# Reading a minibinder's interface with Helicobacter acylphosphatase

The target was acylphosphatase from Helicobacter.

Target sequence: MKKRCEFLIFGKVQGVGFRRFVKYRVDKLNEESKVLSGNVCNLSDGSVRVIAQGEEEALEKLCKILEIGPIKSEVERIQSREIDIDESLNDFEILR

Starting minibinder: ESLSERLTRKLRKIGVIKPDESVELDKDPISADEADKLRGKPSKIQESAIKKLKKLGYPVIPVKDKDGNPKIAIKEYDGDELRAYLFKIKR

Here is the predicted structure of the unmutated complex.
Amino acid sequence: MKKRCEFLIFGKVQGVGFRRFVKYRVDKLNEESKVLSGNVCNLSDGSVRVIAQGEEEALEKLCKILEIGPIKSEVERIQSREIDIDESLNDFEILR
Amino acid sequence: ESLSERLTRKLRKIGVIKPDESVELDKDPISADEADKLRGKPSKIQESAIKKLKKLGYPVIPVKDKDGNPKIAIKEYDGDELRAYLFKIKR
Repeated sequence: MKKRCEFLIFGKVQGVGFRRFVKYRVDKLNEESKVLSGNVCNLSDGSVRVIAQGEEEALEKLCKILEIGPIKSEVERIQSREIDIDESLNDFEILR
Repeated sequence: ESLSERLTRKLRKIGVIKPDESVELDKDPISADEADKLRGKPSKIQESAIKKLKKLGYPVIPVKDKDGNPKIAIKEYDGDELRAYLFKIKR
């Protein structure tokens, strides 16, 4: 059963390669079969937002990846919430 | 706090390493291509962590450094450059 989640990631998370880190990790998860779609962007409040859609197992893996972040980051807090499914999502992209 | 201490705390938090294990991170990353050339047989402790990291979707490979020490290379972008951070799990 697919879910769509919004993750808001707070801490030392901008200017440390977070968006590229997320994209690369999601691409690795999607290597054998597409398990996650969505996007990642920086927000003006200093947080990073990740929108991800997939099965619970894939979302759990992503959440653990986000808790680590890139080596130079410090993830202090992640807020997550479930949002409405978007059937048009096919890829995982960095939004500018 | 050092990057080794930070990575130790992070990996303990998600269960990749045990509470009595720690991470020794090499000071400077290398290119992903250089890390691929260093691929080598892992020790048992590195192999255990590698399996857990791969299950979580992390781009890791077993490597040996120039001195023959078994380590884990984790690939991560720094800007547009794909680098590899090398680290060893110690008990």

All structures and binding outcomes here were computational predictions, and none was measured.

## The binder's helices and the loop after helix 3

We begin with R9I/I14Y, which left predicted affinity about the same. In the binder's helix 1, isoleucine gave up R9's salt bridge to target E74, while Y14 still lay against target I68 and added a hydrogen bond to E67's backbone. Loss and gain may have cancelled. Only improvements were carried forward, so the starting design stayed.

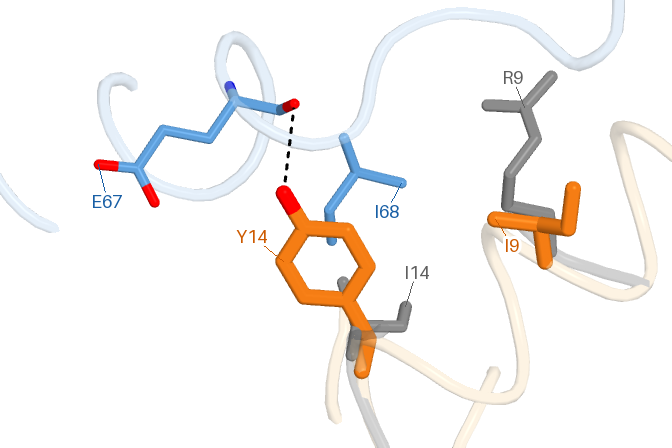
R9I/I14Y near target E67 and I68, with the old binder laid onto the new pose, old side chains gray, new ones orange and target residues blue. These views use one predicted model apiece and draw its polar contacts as dashes; the text goes by what most predictions agree on, which may be fewer bonds.

R9L on its own also performed like the starting design in silico. Leucine could not pair with target E74, and elsewhere binder G79's backbone gained a hydrogen bond to target R20. The salt bridge looked dispensable, perhaps because water competes well for surface charges.

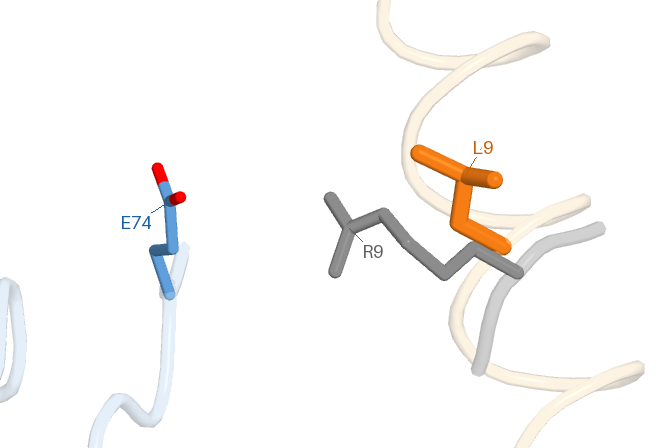
R9L beside target E74.

With L56F/K75F, predicted affinity hardly moved. In helix 3, the larger F56 reached target I68 as well as K64, while binder position 75 still only grazed target Y24. Extra hydrophobic bulk brought no evident benefit here.

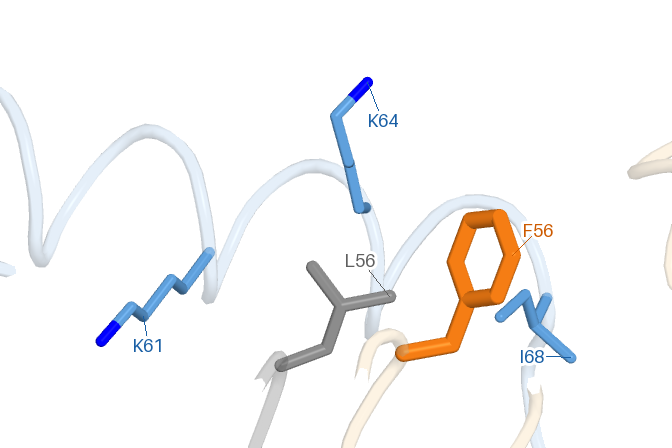
L56F with target K61, K64 and I68.

Y58H increased predicted affinity and became the best design so far. In the loop after helix 3, histidine kept tyrosine's packing against target R25, I65 and I68 and added a hydrogen bond to R25. A compact ring with an accepting nitrogen may have suited this partly polar, partly greasy patch. Binder G79 also bonded to target R20, though that had happened with R9L to no advantage.

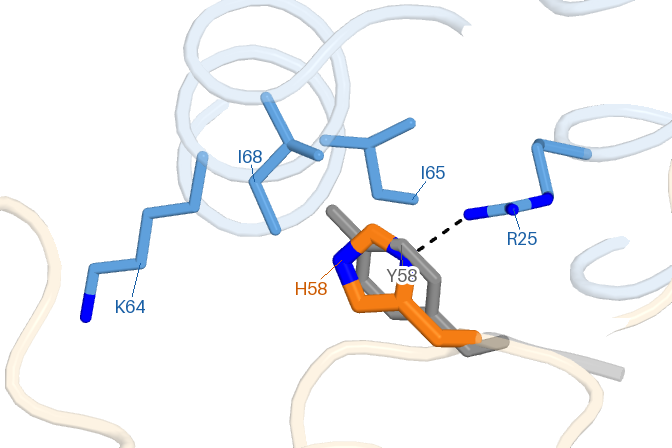
Y58H among target R25, K64, I65 and I68.

## The flanks of the interface

Built on Y58H, G79E/L82A underperformed it in silico. The binder's loop lost the backbone hydrogen bond from G79 to target R20, and in strand 4, alanine lost leucine's contact with target Y24. Glycine may have allowed a useful backbone shape, and alanine was probably too short, but either substitution could have been responsible.

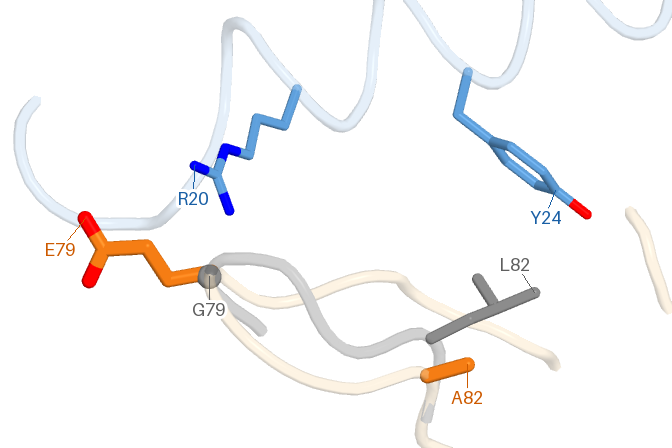
G79E/L82A beside target R20 and Y24.

K55E made no appreciable difference to predicted affinity. This helix 3 lysine had only brushed target K61, and glutamate found no lasting partner. Reversing a charge near a target lysine was not enough to create a salt bridge.

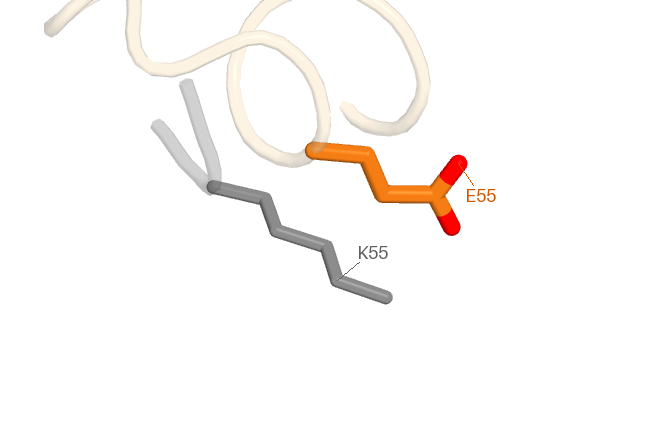
K55E, with no target residue close enough to be drawn.

R6T/P59E came out level with the best design so far in silico. The short threonine lost R6's salt bridge to target E74 and hydrogen bond to K72's backbone, but also removed a positive charge near target K12. Binder E59 traded proline's packing on target R25 for a hydrogen bond to Y24 and a salt bridge to K28. These changes plausibly offset each other.

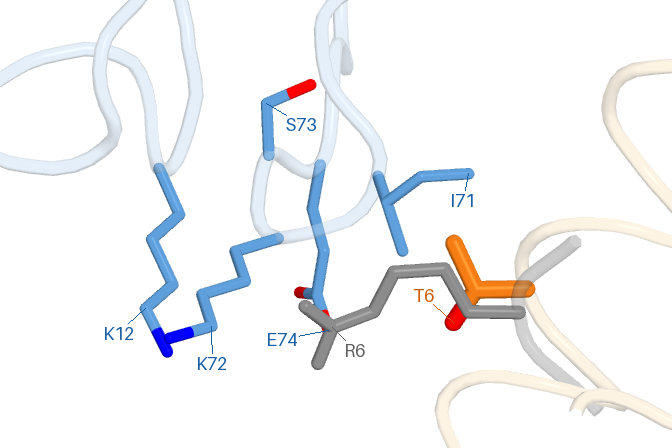
R6T with target K12, I71, K72, S73 and E74.

## The binder's strands and the target loop around I71

E76L sharply decreased predicted affinity. From strand 3, glutamate had rested against target P70 and I71 and hydrogen-bonded to I71's backbone. Leucine still packed, now on target F21 and I71, but its side chain could not make that bond. Although contacts shifted elsewhere too, the likely lesson was that this hydrophobic-looking patch needed a polar partner for its backbone.

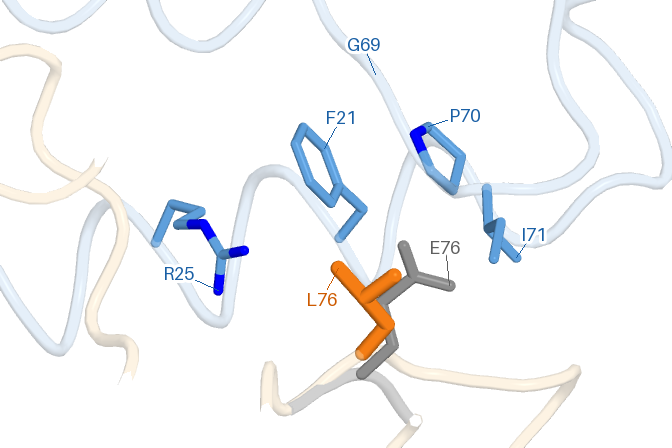
E76L among target F21, R25, G69, P70 and I71.

G79L/Y85K underperformed by a wide margin in silico. Binder G79 had bonded to target R20, and Y85 in strand 4 had covered target I71. The variant could not be placed reliably, so its contacts were unknown. Restricting the loop or putting a charge beside I71 could each have hurt.

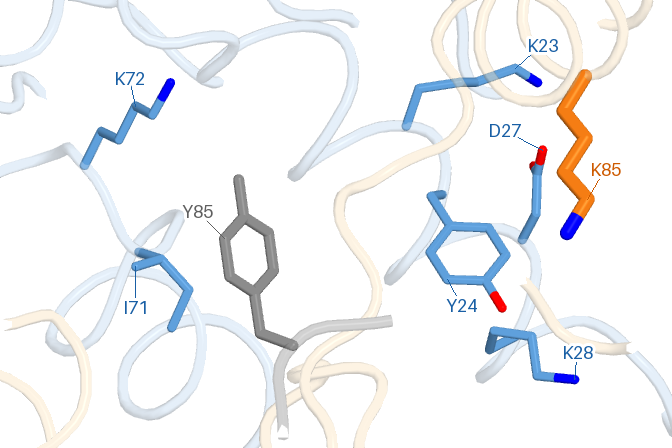
Y85K, with the variant laid onto the earlier design's pose, near target K23, Y24, D27, K28, I71 and K72.

For P59V/K75I, predicted affinity decreased. Valine contacted target Y24 and K28, where proline had contacted R25. Binder I75 stayed against Y24 and gained a backbone hydrogen bond to R25. These contacts did not readily explain the decline.

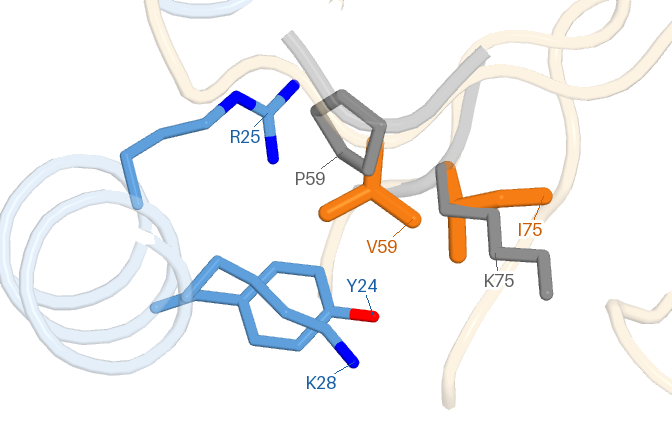
P59V/K75I with target Y24, R25 and K28.

K10Q/E76M brought a large decrease in predicted affinity. From helix 1, K10 had hydrogen-bonded to the backbone of target I68, P70 and S73, an arrangement well suited to lysine's charged tip. Glutamine retained only the bond to I68. Methionine preserved E76's packing but lost its bond to target I71. Both substitutions thus removed bonds to the same stretch of backbone, and their costs could not be separated.

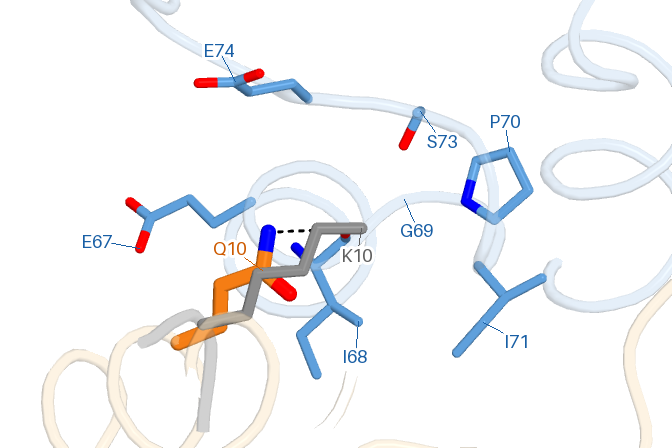
K10Q alongside the target stretch from E67 to E74.

## Around target I68 and beyond

I14A/H58Y left predicted affinity essentially unchanged. Even alanine maintained contact with target I68. The restored tyrosine lost histidine's hydrogen bond to target R25, but bonded to I65's backbone and reached F21. Notice that undoing the earlier substitution had no clear cost in this company, which cautioned against treating the R25 bond as essential. The best design so far kept H58.

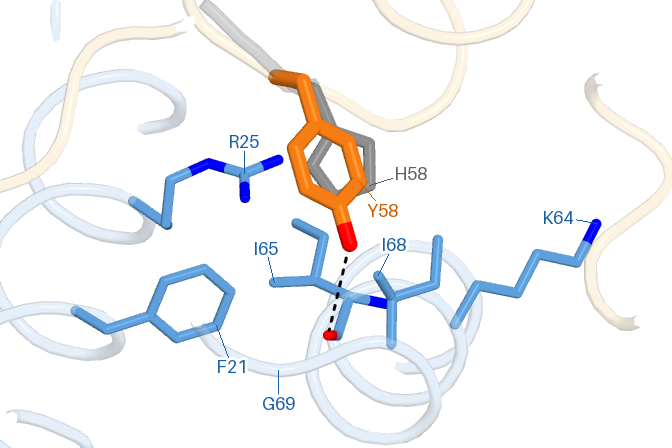
H58Y among target F21, R25, K64, I65, I68 and G69.

P19E performed much like the best design so far in silico. Neither proline nor glutamate at this binder loop position made a sustained contact with the target, which probably explained the indifference.

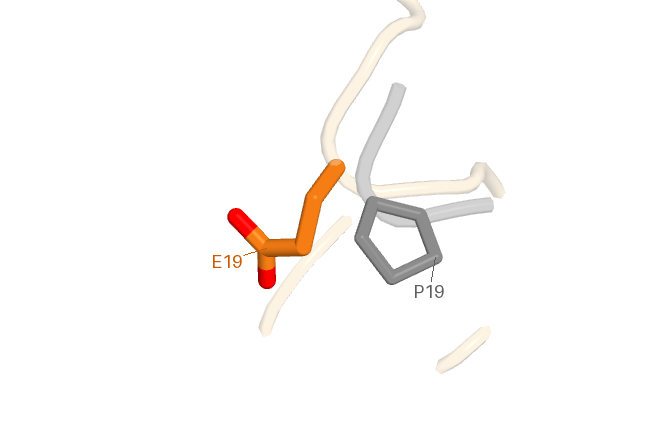
P19E, with no target residue near enough to show.

Predicted affinity held steady with I14T/L53I. Threonine lay against target I68 as isoleucine had, while binder position 53 in helix 3 lost only a glancing touch of that residue. Position 14 appeared permissive, having taken tyrosine, alanine and threonine, though always alongside another substitution.

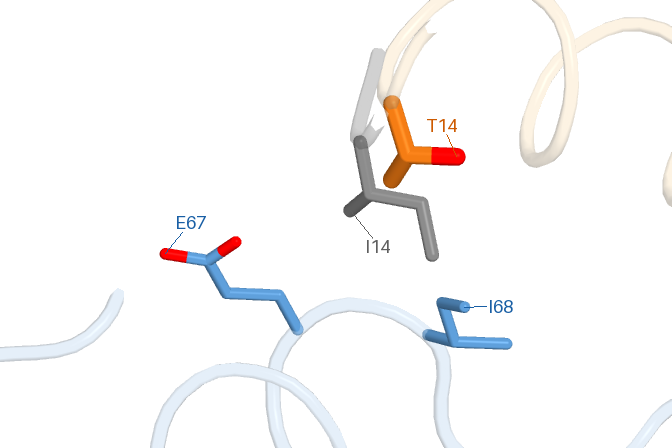
I14T beside target E67 and I68.

## The target helix carrying R20 and Y24

P59Q/L82F underperformed the best design so far in silico. Glutamine exchanged proline's contact with target R25 for packing and a hydrogen bond at Y24. Phenylalanine, despite its size, lost L82's contact with Y24, and binder K10 lost a hydrogen bond to target S73. Shape may have mattered more than bulk at position 82, although this pair did not isolate it.

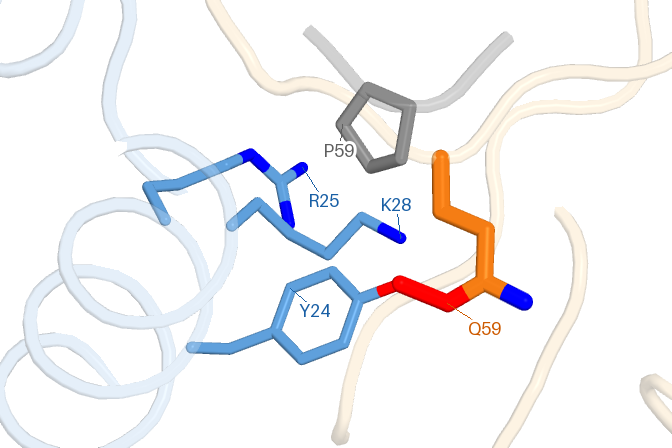
P59Q with target Y24, R25 and K28.

With D80E/L82P, predicted affinity decreased. In the binder's loop, D80 had formed a salt bridge with target R20, which the longer glutamate scarcely contacted despite its identical charge. Proline, generally a poor fit for strands, lost the contact with target Y24. Once again a decline accompanied the replacement of L82, and once again another substitution shared the suspicion.

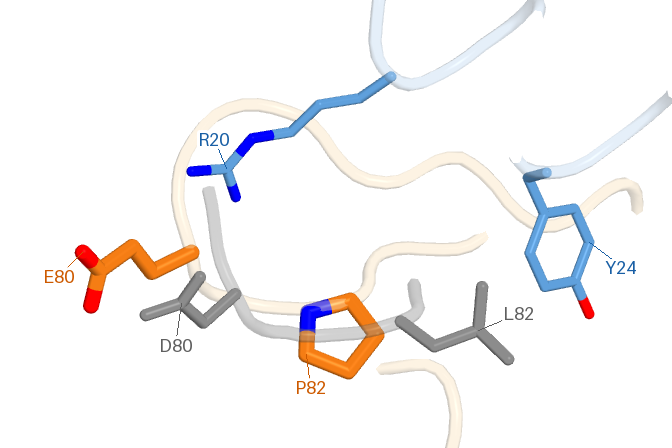
D80E/L82P beside target R20 and Y24.

Y77F was about neutral for predicted affinity. In strand 3, phenylalanine sat against target R20 and Y24 just as tyrosine had. The ring apparently supplied the contact, with little help from the hydroxyl.

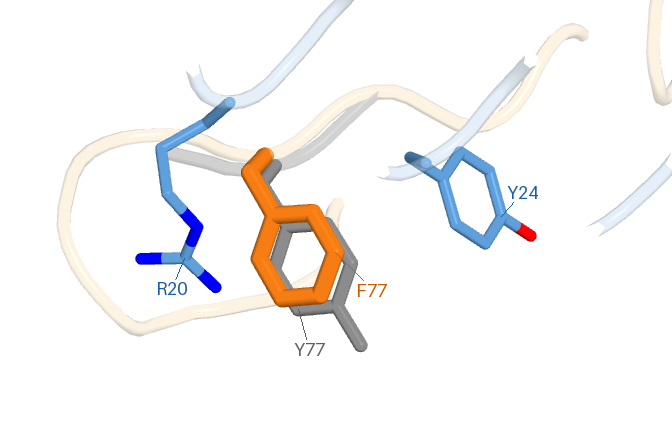
Y77F with target R20 and Y24.

## The surface from target I71 to K61

E76S decreased predicted affinity. Serine kept the hydrogen bond to target I71's backbone but lost glutamate's packing against P70 and I71. Compare leucine, which packed without the bond and suffered a larger drop. Together they suggested that binder position 76 needed both features, with the hydrogen bond perhaps mattering more.

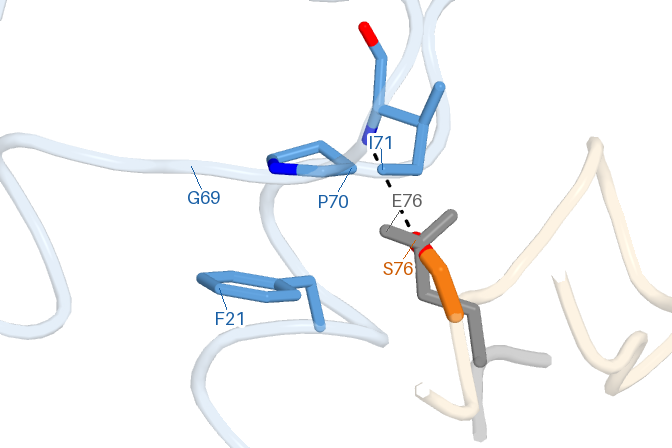
E76S among target F21, G69, P70 and I71.

G57W/Y85F outperformed the best design so far in silico and was kept. In the loop after helix 3, glycine had only skimmed target R25 and L29, whereas tryptophan settled against K61 and I65. Binder F85 preserved tyrosine's packing on target I71. Elsewhere, binder L56 shifted from target K64 to I68, and binder R6 lost its salt bridge to target E74. Covering nonpolar surface with tryptophan's broad ring was a plausible source of the gain, but neither substitution was tested alone.

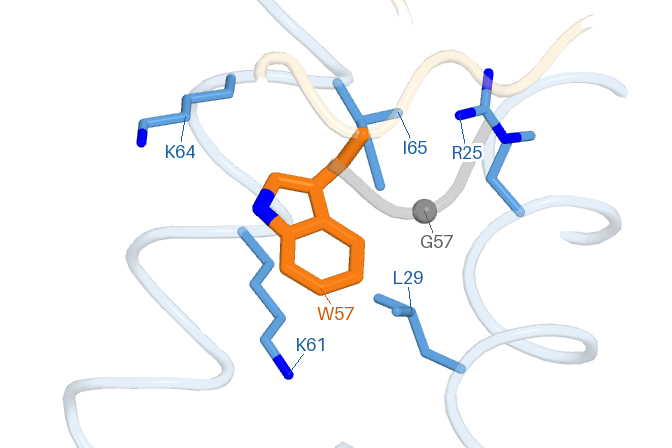
G57W with target R25, L29, K61, K64 and I65.

## The interface as a whole

The overall best design carried G57W/Y58H/Y85F and far outperformed the starting design in silico, with a confidently predicted interface.

Final sequence: ESLSERLTRKLRKIGVIKPDESVELDKDPISADEADKLRGKPSKIQESAIKKLKKLWHPVIPVKDKDGNPKIAIKEYDGDELRAFLFKIKR

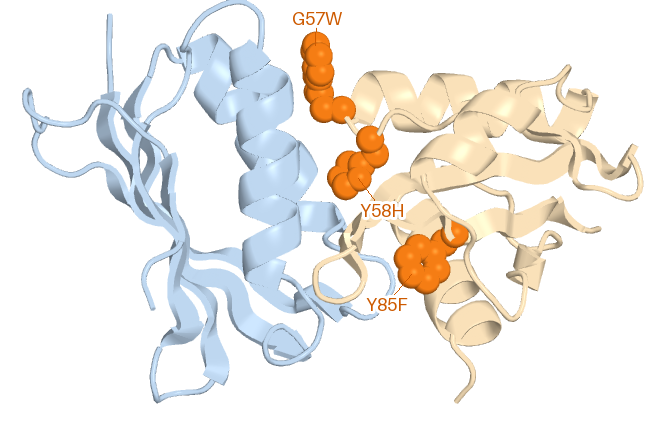
The whole final complex, with the target pale blue, the binder pale orange and side chains that differ from the start as orange spheres.

So what did this target want? Along its backbone from I68 to S73, the predictions favored polar side chains with reach: lysine at binder position 10 and, most clearly, glutamate at 76, which both packed and hydrogen-bonded.

Around those bonds, they favored rings. Binder W57 covered target K61 and I65, F85 met target I71, and either tyrosine or phenylalanine served at 77 against target R20 and Y24. Binder H58 lay against target F21, I65 and I68, bonding in the final model to I65's backbone rather than to R25. The predictions also favored retaining binder G79 and D80 beside target R20, and L82 against target Y24, although that evidence came from paired substitutions.

Binder positions 9, 14, 19 and 55 tolerated what was tried. The changes the predictions discouraged were a hydrophobic or very short side chain at 76 and, less certainly, replacing K10 or L82, altering the 79–80 loop, combining V59 with I75, or putting lysine at 85.